Target, ComE operon protein 2: MERISWDQYFMAQSHLLSLRSTCERLMVGATIVRDKRIIAGGYNGSVSGSDHCIDKGCYVIDGHCVRTIHAEINALLQCAKFGVATDGAELYVTHFPCLHCCKSIIQAGIKSVYYATDYKNHSYAVELFQNAGIHVEKVELEQVAIELIPKQ

Starting design, an 89-residue minibinder: DEEMIEEMRRVAEEVYEEFGDRVKLELLYLRNPKNPDESFGVLFVFPENDDDGQPLFTVIFYADGDVGVILRDPDGKNRVVRTVRRAQQ

Computed backbone of the complex, before any changes:
């Protein structure tokens, strides 16, 4: 008998990935799942070969750090880079997707979006998900930092 | 919940004792802000040299004190292999 839902388990994986984020403003993690398999993951970080926010600080334009690629996009791009189909898959992300990510998620054929934390929740993004027939659901979780137990 | 976090640390120590330097551990405490009694802890156990974000196994700590283990099958699916109620005296 299963005690934890798969939704909570995959969202926990997304929270774990967010700990690897190089963004000083917001740590976001995302996991792409098909048939109870994690097929891709991502966190917000700098473009490959470029400086990270944690090393050089955020490069902010109009209140937004432009140095990083969003977790959702990095997860989708991992699928593209390694030849893994995203159509019909599920996305678990720690924060509600921004408008640009919403469009990419829809065009990638993602059928369900689960998010843990409200984050701006742009009304047009909500409308786009609804019009596309994508299941969107809040998995009400909040990560609390836990000190890691070091190896001896 | 400090009691759950202490239990997670104790189990993490047991994993370190069994596996030593062959694993890396990550601990999360996830809280349901609308219902704190539905909070849970997660201990991810990764291979030392494999950083692809997929654990060897995962330990789930339920708010009621039960503990579960999730393994990855050879076909790549995640399955709950067992749920074990913690015995407390």
């Amino acid at each position: 008998m299963e005690r934890i839902s798969w939704d909570q388990y995959f969202m926990a994986q997304s929270h774990l990935l967010s700990l690897r984020s190089t963004c000083e403003r917001l740590m976001v993690g995302a996991t792409i799942v098909r048939d109870k398999r994690i097929i891709a993951g991502g966190y917000n970080g700098s473009v490959s070969g470029s400086d990270h926010c944690i090393d050089k600080g955020c490069y902010v334009i109009d209140g937004h750090c432009v140095r990083t690629i969003h977790a959702e996009i990095n997860a989708l791009l991992q699928c593209a880079k390694f030849g893994v189909a995203t159509d019909g898959a599920e996305l678990y992300v720690t924060h509600f997707p921004c408008l640009h990510c919403c469009k990419s998620i829809i065009q990638a054929g993602i059928k369900s979006v689960y998010y843990a934390t409200d984050y701006k929740n742009h009304s047009y993004a909500v409308e786009l998900f609804q019009n596309a027939g994508i299941h969107v659901e809040k998995v009400e979780l909040e990560q609390v930092a836990i000190e890691l137990i070091p190896k001896q | 919940d400090e009691e759950m976090i202490e239990e997670m640390r104790r189990v993490a120590e047991e994993v370190y004792e069994e596996f030593g330097d062959r694993v890396k551990l990550e601990l999360l405490y996830l809280r349901n802000p609308k219902n704190p009694d539905e909070s849970f802890g997660v201990l991810f156990v990764f291979p030392e040299n494999d950083d692809d974000g997929q654990p060897l196994f995962t330990v789930i700590f339920y708010a009621d004190g039960d503990v579960g283990v999730i393994l990855r099958d050879p076909d790549g699916k995640n399955r709950v292999v067992r749920t074990v109620r913690r015995a407390q005296q």

The site centred on a helical face of the target bearing Trp6, Tyr9, Ala12 and Leu16, which the binder covered with its β-sheet. On one side, the binder's first strand paired with the backbone of target Glu142 and Val144, in the C-terminal tail. On the other, its fifth strand hydrogen-bonded to target Lys36. All structures and outcomes described here were predicted computationally, and none was tested by experiment.

## Variant 1: Asp64→Asn

Binder Asp64 lay in a loop and had no stable target contact. Swapping it for asparagine was predicted to be very harmful. The variant could not be placed reliably on the target. The lost negative charge may have complemented nearby target Arg3, although the starting contacts did not show this.

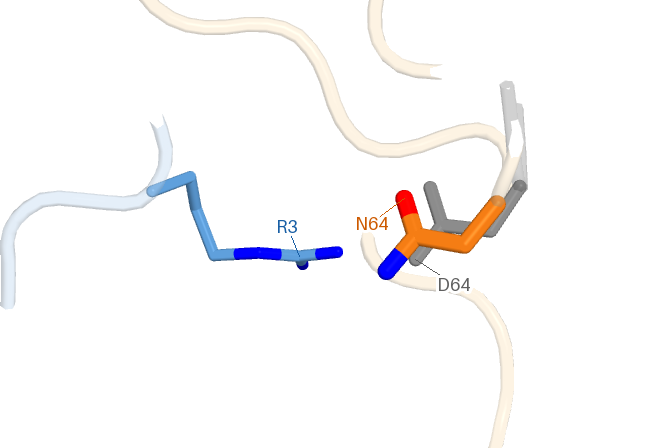
Asp64→Asn overlaid on the baseline pose near target Arg3, with the old side chain gray, the new one orange and target residues blue. Only one of the repeated predictions is pictured each time, with dashes for its possible hydrogen bonds; the description keeps to bonds found in a majority of the models.

## Variant 2: Leu25→Ala and Ile70→Val

In the binder's first strand, Leu25 only grazed target Leu148, while Ile70, in the fourth, rested against target Trp6 and Tyr9. Shortening both was predicted to be highly harmful. No dependable binding mode emerged. Poorer coverage of the aromatic pair or looser packing within the binder could explain this, but the swaps were not tested separately.

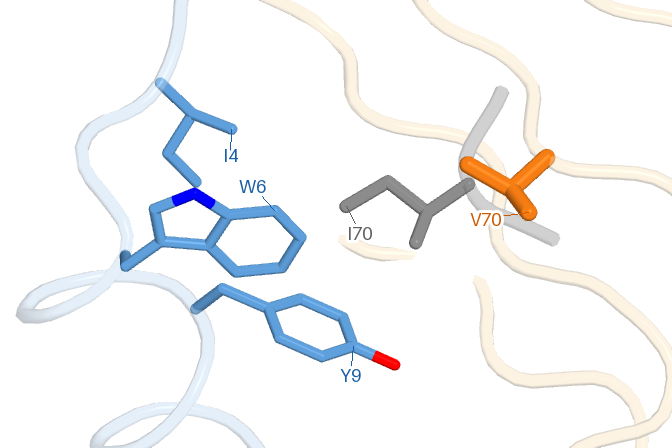
Ile70→Val overlaid on the baseline pose, with target Ile4, Trp6 and Tyr9.

## Variant 3: Tyr16→Ile

Tyr16, on the binder's helix, lay against target Ile149, Pro150 and Lys151 and hydrogen-bonded to the backbone of the first. Isoleucine here was predicted to be very harmful, and left the binder's position uncertain. Lacking both ring and hydroxyl, it probably could not hold the end of the target's tail as tyrosine had.

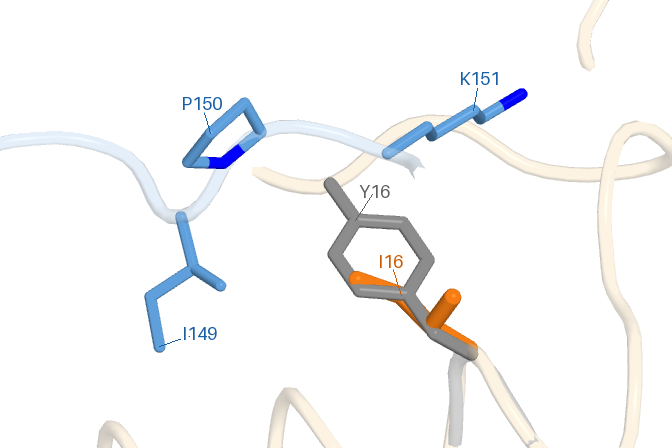
Tyr16→Ile overlaid on the baseline pose, with target Ile149, Pro150 and Lys151.

## Variant 4: Tyr62→Met

From the binder's third strand, Tyr62 contacted target Arg3 and Ile4 and hydrogen-bonded to the latter's backbone. The swap to methionine had a strongly harmful predicted effect. The complex was no longer well defined, plausibly because a flexible chain without a hydroxyl could not secure the target's N-terminal segment.

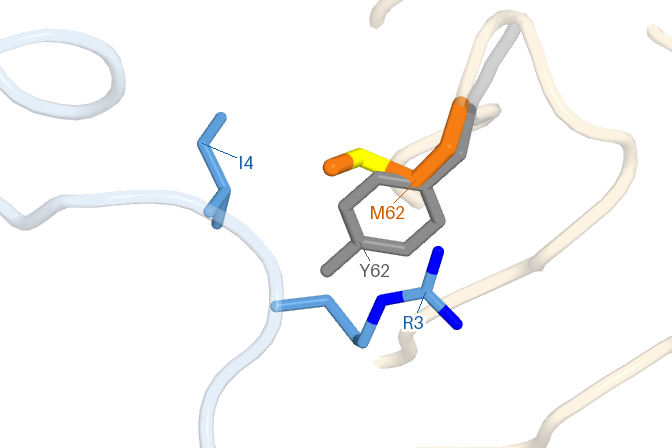
Tyr62→Met overlaid on the baseline pose, with target Arg3 and Ile4.

## Variant 5: Gly20→Glu

Binder Gly20 sat in the loop after the helix, with no lasting target contact. Glutamate was predicted to be very harmful there. No reliable placement was found, and interface contacts did not explain why. The loop may need a backbone conformation that glycine adopts more easily.

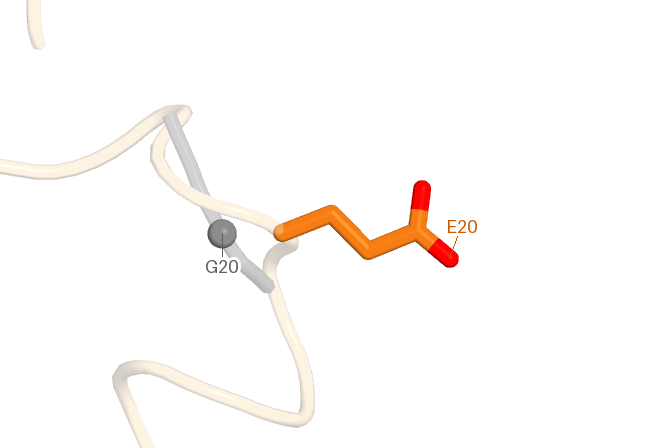
Gly20→Glu overlaid on the baseline pose, with no target residue close enough to draw.

## Variant 6: Asn32→His

Asn32, in the loop after the binder's first strand, touched target Glu140. Its replacement by histidine was predicted to be harmful, and the starting design remained the baseline. The variant's docking was uncertain, perhaps because the bulkier ring fitted this loop poorly.

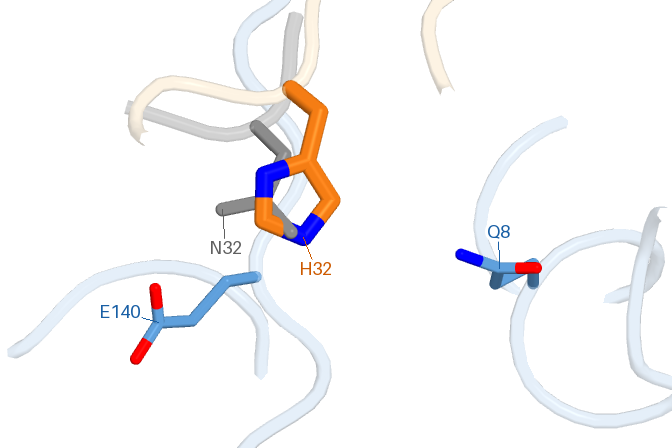
Asn32→His, with target Gln8 and Glu140.

## Variant 7: Tyr29→Arg

Tyr29, in the binder's first strand, lay against target Val144 and paired with its backbone. Arginine was predicted to be very helpful, and this variant became the baseline.

Arg29 kept both contacts, extended the backbone pairing to target Ala145 and formed a salt bridge with target Glu147. Elsewhere, binder Pro33 reached target Glu140 and binder Glu38 hydrogen-bonded to target Gln8, while binder Tyr16 lost its packing against target Ile149. A long, positive side chain probably suited the acidic tail and helped it settle along the edge of the sheet.

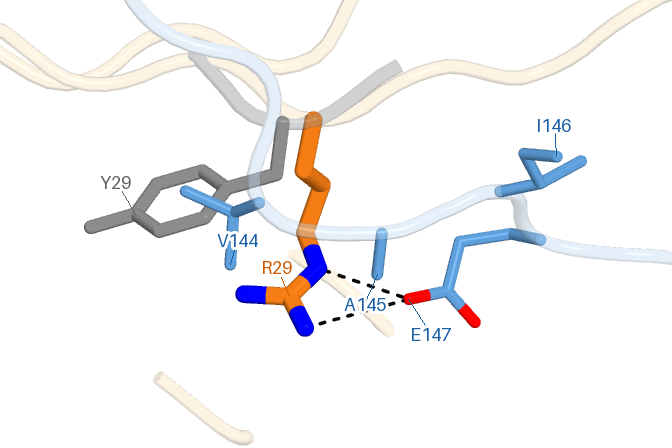
Tyr29→Arg, with target Val144, Ala145, Ile146 and Glu147.

## Variant 8: Gly53→Ile

Gly53, in the loop between the binder's second and third strands, had no consistent target partner. The swap was predicted to be helpful and was carried forward with Arg29.

Ile53 nestled against target Ile38, Ala40 and Gly41, and its backbone hydrogen-bonded to target Gln13. Binder Tyr16 also gained contact with target Gln152. The branched side chain likely covered a nonpolar patch that glycine had left open, and may have stiffened the loop.

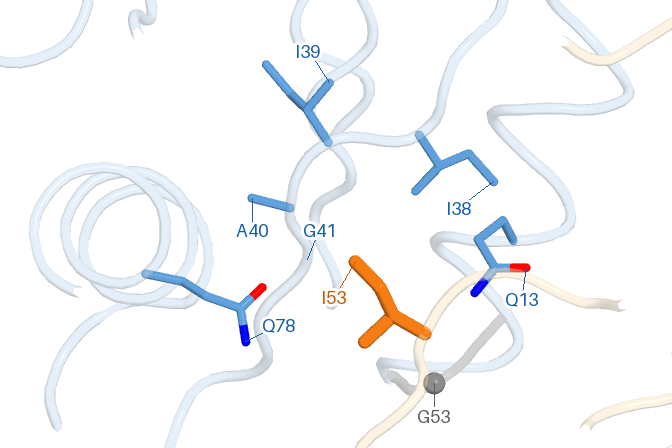
Gly53→Ile, with target Gln13, Ile38, Ile39, Ala40, Gly41 and Gln78.

## Variant 9: Thr58→Ser and Asn78→Tyr

Thr58, in the binder's third strand, touched and hydrogen-bonded to target Tyr9. Asn78, in the fifth, contacted target Trp6 and bonded to the backbone of target Lys36 through both main chain and side chain. Together the swaps were predicted to be helpful, and both entered the baseline.

Ser58 preserved threonine's contacts. Tyr78 gave up the side-chain hydrogen bond, kept the other contacts and added target Ile38. Binder Phe44 reached target Tyr9, and the backbones of binder Asp51 and Asp52 bonded to target Arg20 and Gln13, respectively. Wider nonpolar coverage by the new ring was a plausible cause, though neither swap was isolated.

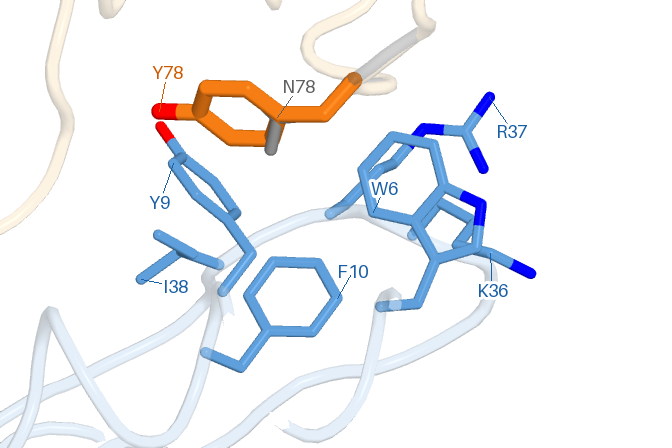
Asn78→Tyr, with target Trp6, Tyr9, Phe10, Lys36, Arg37 and Ile38.

## Variant 10: Glu38→Ser and Lys77→Asp

Binder Glu38 hydrogen-bonded from a loop to target Gln8, and Lys77, in the fifth strand, lay along target Lys36 and Arg37. This pair of swaps was predicted to be harmful. Neither new residue held a target contact, and binder Phe40, Asp51 and Tyr62 each lost an interaction, although binder Ile53 regained target Ile38. Shorter reach at either position may have outweighed any benefit of placing an acid near basic residues.

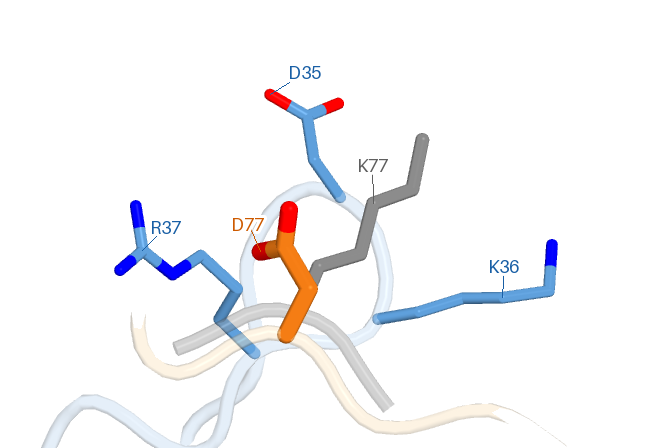
Lys77→Asp, with target Asp35, Lys36 and Arg37.

## Variant 11: Arg9→Asp

Arg9, on the binder's helix, merely brushed target Ile149. Reversing its charge was predicted to be harmless but no improvement, so the baseline stood. Asp9 had no stable partner, and binder Tyr16 and Asp51 lost their contacts with target Gln152 and Arg20. These peripheral interactions apparently contributed little.

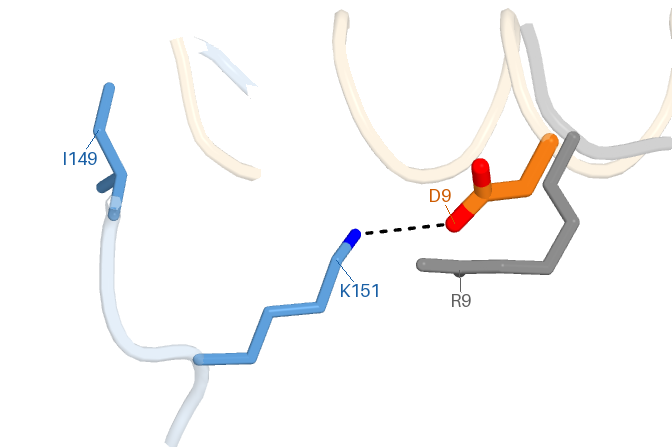
Arg9→Asp, with target Ile149 and Lys151.

## Variant 12: Arg29→Tyr and Arg31→Glu

In the binder's first strand, Arg29 now paired with target Val144 and touched target Ile146. Binder Arg31 contacted the same valine and held target Glu142 through backbone pairing and a salt bridge. Replacing both arginines was predicted to be severely harmful.

The binder shifted, leaving its Tyr29 and Glu31 only skimming target Ala145 and Val144, with their backbone pairing gone. Repulsion between the new glutamate and the acidic tail probably contributed. However, tyrosine had already fared much worse than arginine at position 29, so the share due to Glu31 was unknown.

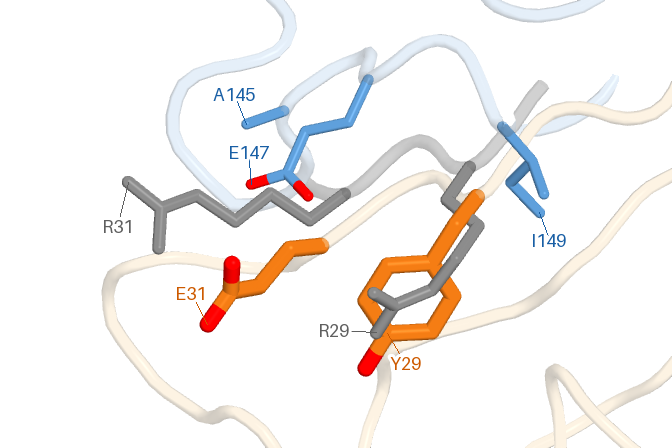
Arg29→Tyr and Arg31→Glu, with the old binder overlaid on the new pose beside target Ala145, Glu147 and Ile149.

## Variant 13: Phe40→Trp

Phe40, in the binder's second strand, sat among target Arg3, Ile4, Gln8 and Leu141. The larger ring was predicted to be harmless, without a clear gain, and was not kept. Trp40 retained all these partners except Arg3, suggesting that either aromatic residue could cover the patch.

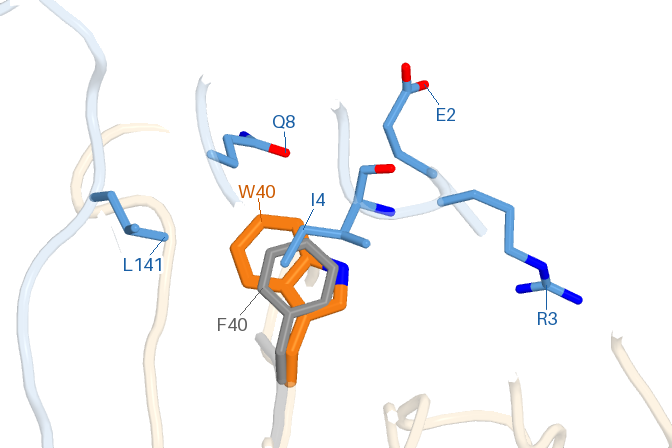
Phe40→Trp, with target Glu2, Arg3, Ile4, Gln8 and Leu141.

## Variant 14: Asp75→Asn

Binder Asp75, in a loop, engaged target Arg37 through a backbone hydrogen bond and a salt bridge. Removing the charge was predicted to be neutral, and the baseline was unchanged. Asn75 kept the backbone bond, so the salt bridge was probably dispensable.

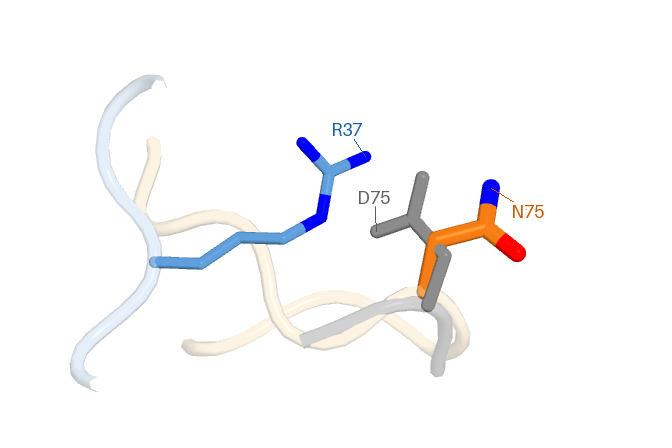
Asp75→Asn, with target Arg37.

## Variant 15: Tyr16→His

By this stage, Tyr16 on the binder's helix touched only target Gln152. Histidine was predicted to be harmless, though it offered no advantage and was not adopted. It made no persistent target contact. The contrast with isoleucine could mean that the improved interface depended less on this position, or that a flat ring fitted the helix better than a β-branched chain.

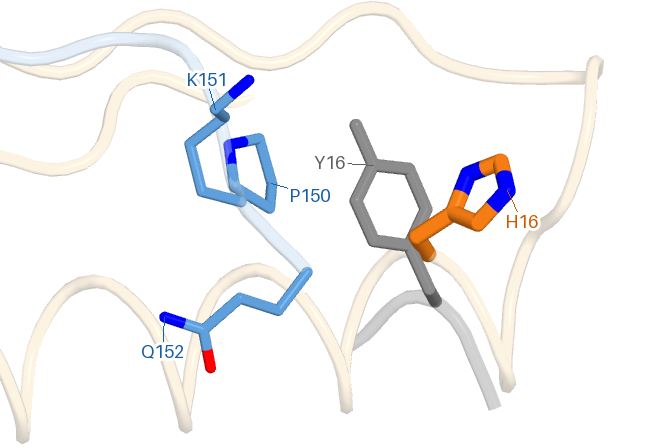
Tyr16→His, with target Pro150, Lys151 and Gln152.

## Variant 16: Asp52→Ser

Binder loop residue Asp52 formed a salt bridge with target Arg20 and a backbone hydrogen bond to target Gln13. Serine was predicted to make little difference, and the baseline stayed. Both contacts disappeared, while binder Ile53 regained target Ile38. This loop may have relied more on nonpolar packing than on its polar bonds.

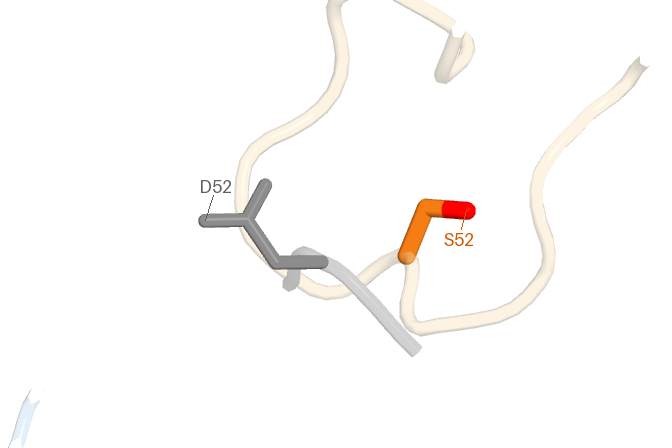
Asp52→Ser, with the old binder overlaid on the new pose and no target residue close enough to draw.

## The final design and the target's preferences

The best design was variant 9, which carried Tyr29→Arg, Gly53→Ile, Thr58→Ser and Asn78→Tyr. It was predicted to be far better than the start, with a confidently modelled interface.

Final sequence: DEEMIEEMRRVAEEVYEEFGDRVKLELLRLRNPKNPDESFGVLFVFPENDDDIQPLFSVIFYADGDVGVILRDPDGKYRVVRTVRRAQQ

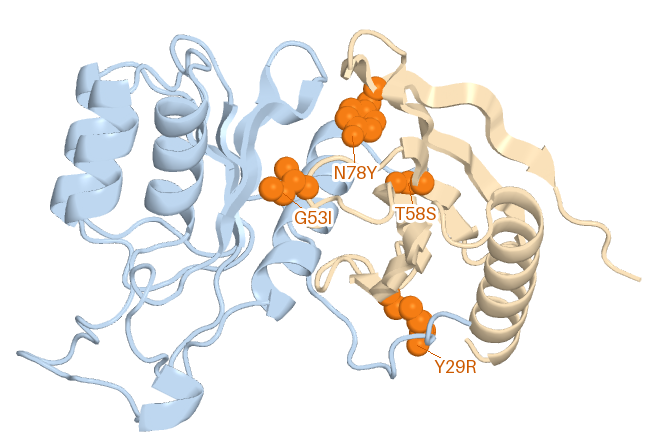
The final complex, with the target pale blue, the binder pale orange and side chains that differ from the start as orange spheres.

The predictions favored a binder whose first strand paired with the target's acidic tail, with arginine at binder position 29 and probably 31. Binder Leu28, Leu30, Phe44 and Ile70, with an aromatic residue at 40, supplied a nonpolar surface for the target's helical face. Isoleucine was favored at binder position 53, beside target Ala40 and Gly41, as was tyrosine at 62, against the target's N-terminus. Binder Ser58 and Tyr78 were favored as a pair, offering a hydroxyl to target Tyr9 and a ring to target Trp6 and Ile38.

On the binder, the predictions argued against replacing both first-strand arginines, and against the paired shortenings at 25 and 70 or at 38 and 77. In the starting design they also disfavored Ile16, Glu20, His32 and Asn64. The retained binder Asp64 formed a salt bridge with target Arg3 in the final model, supporting an acid there, whereas the original charges at binder positions 9, 52 and 75 each appeared optional.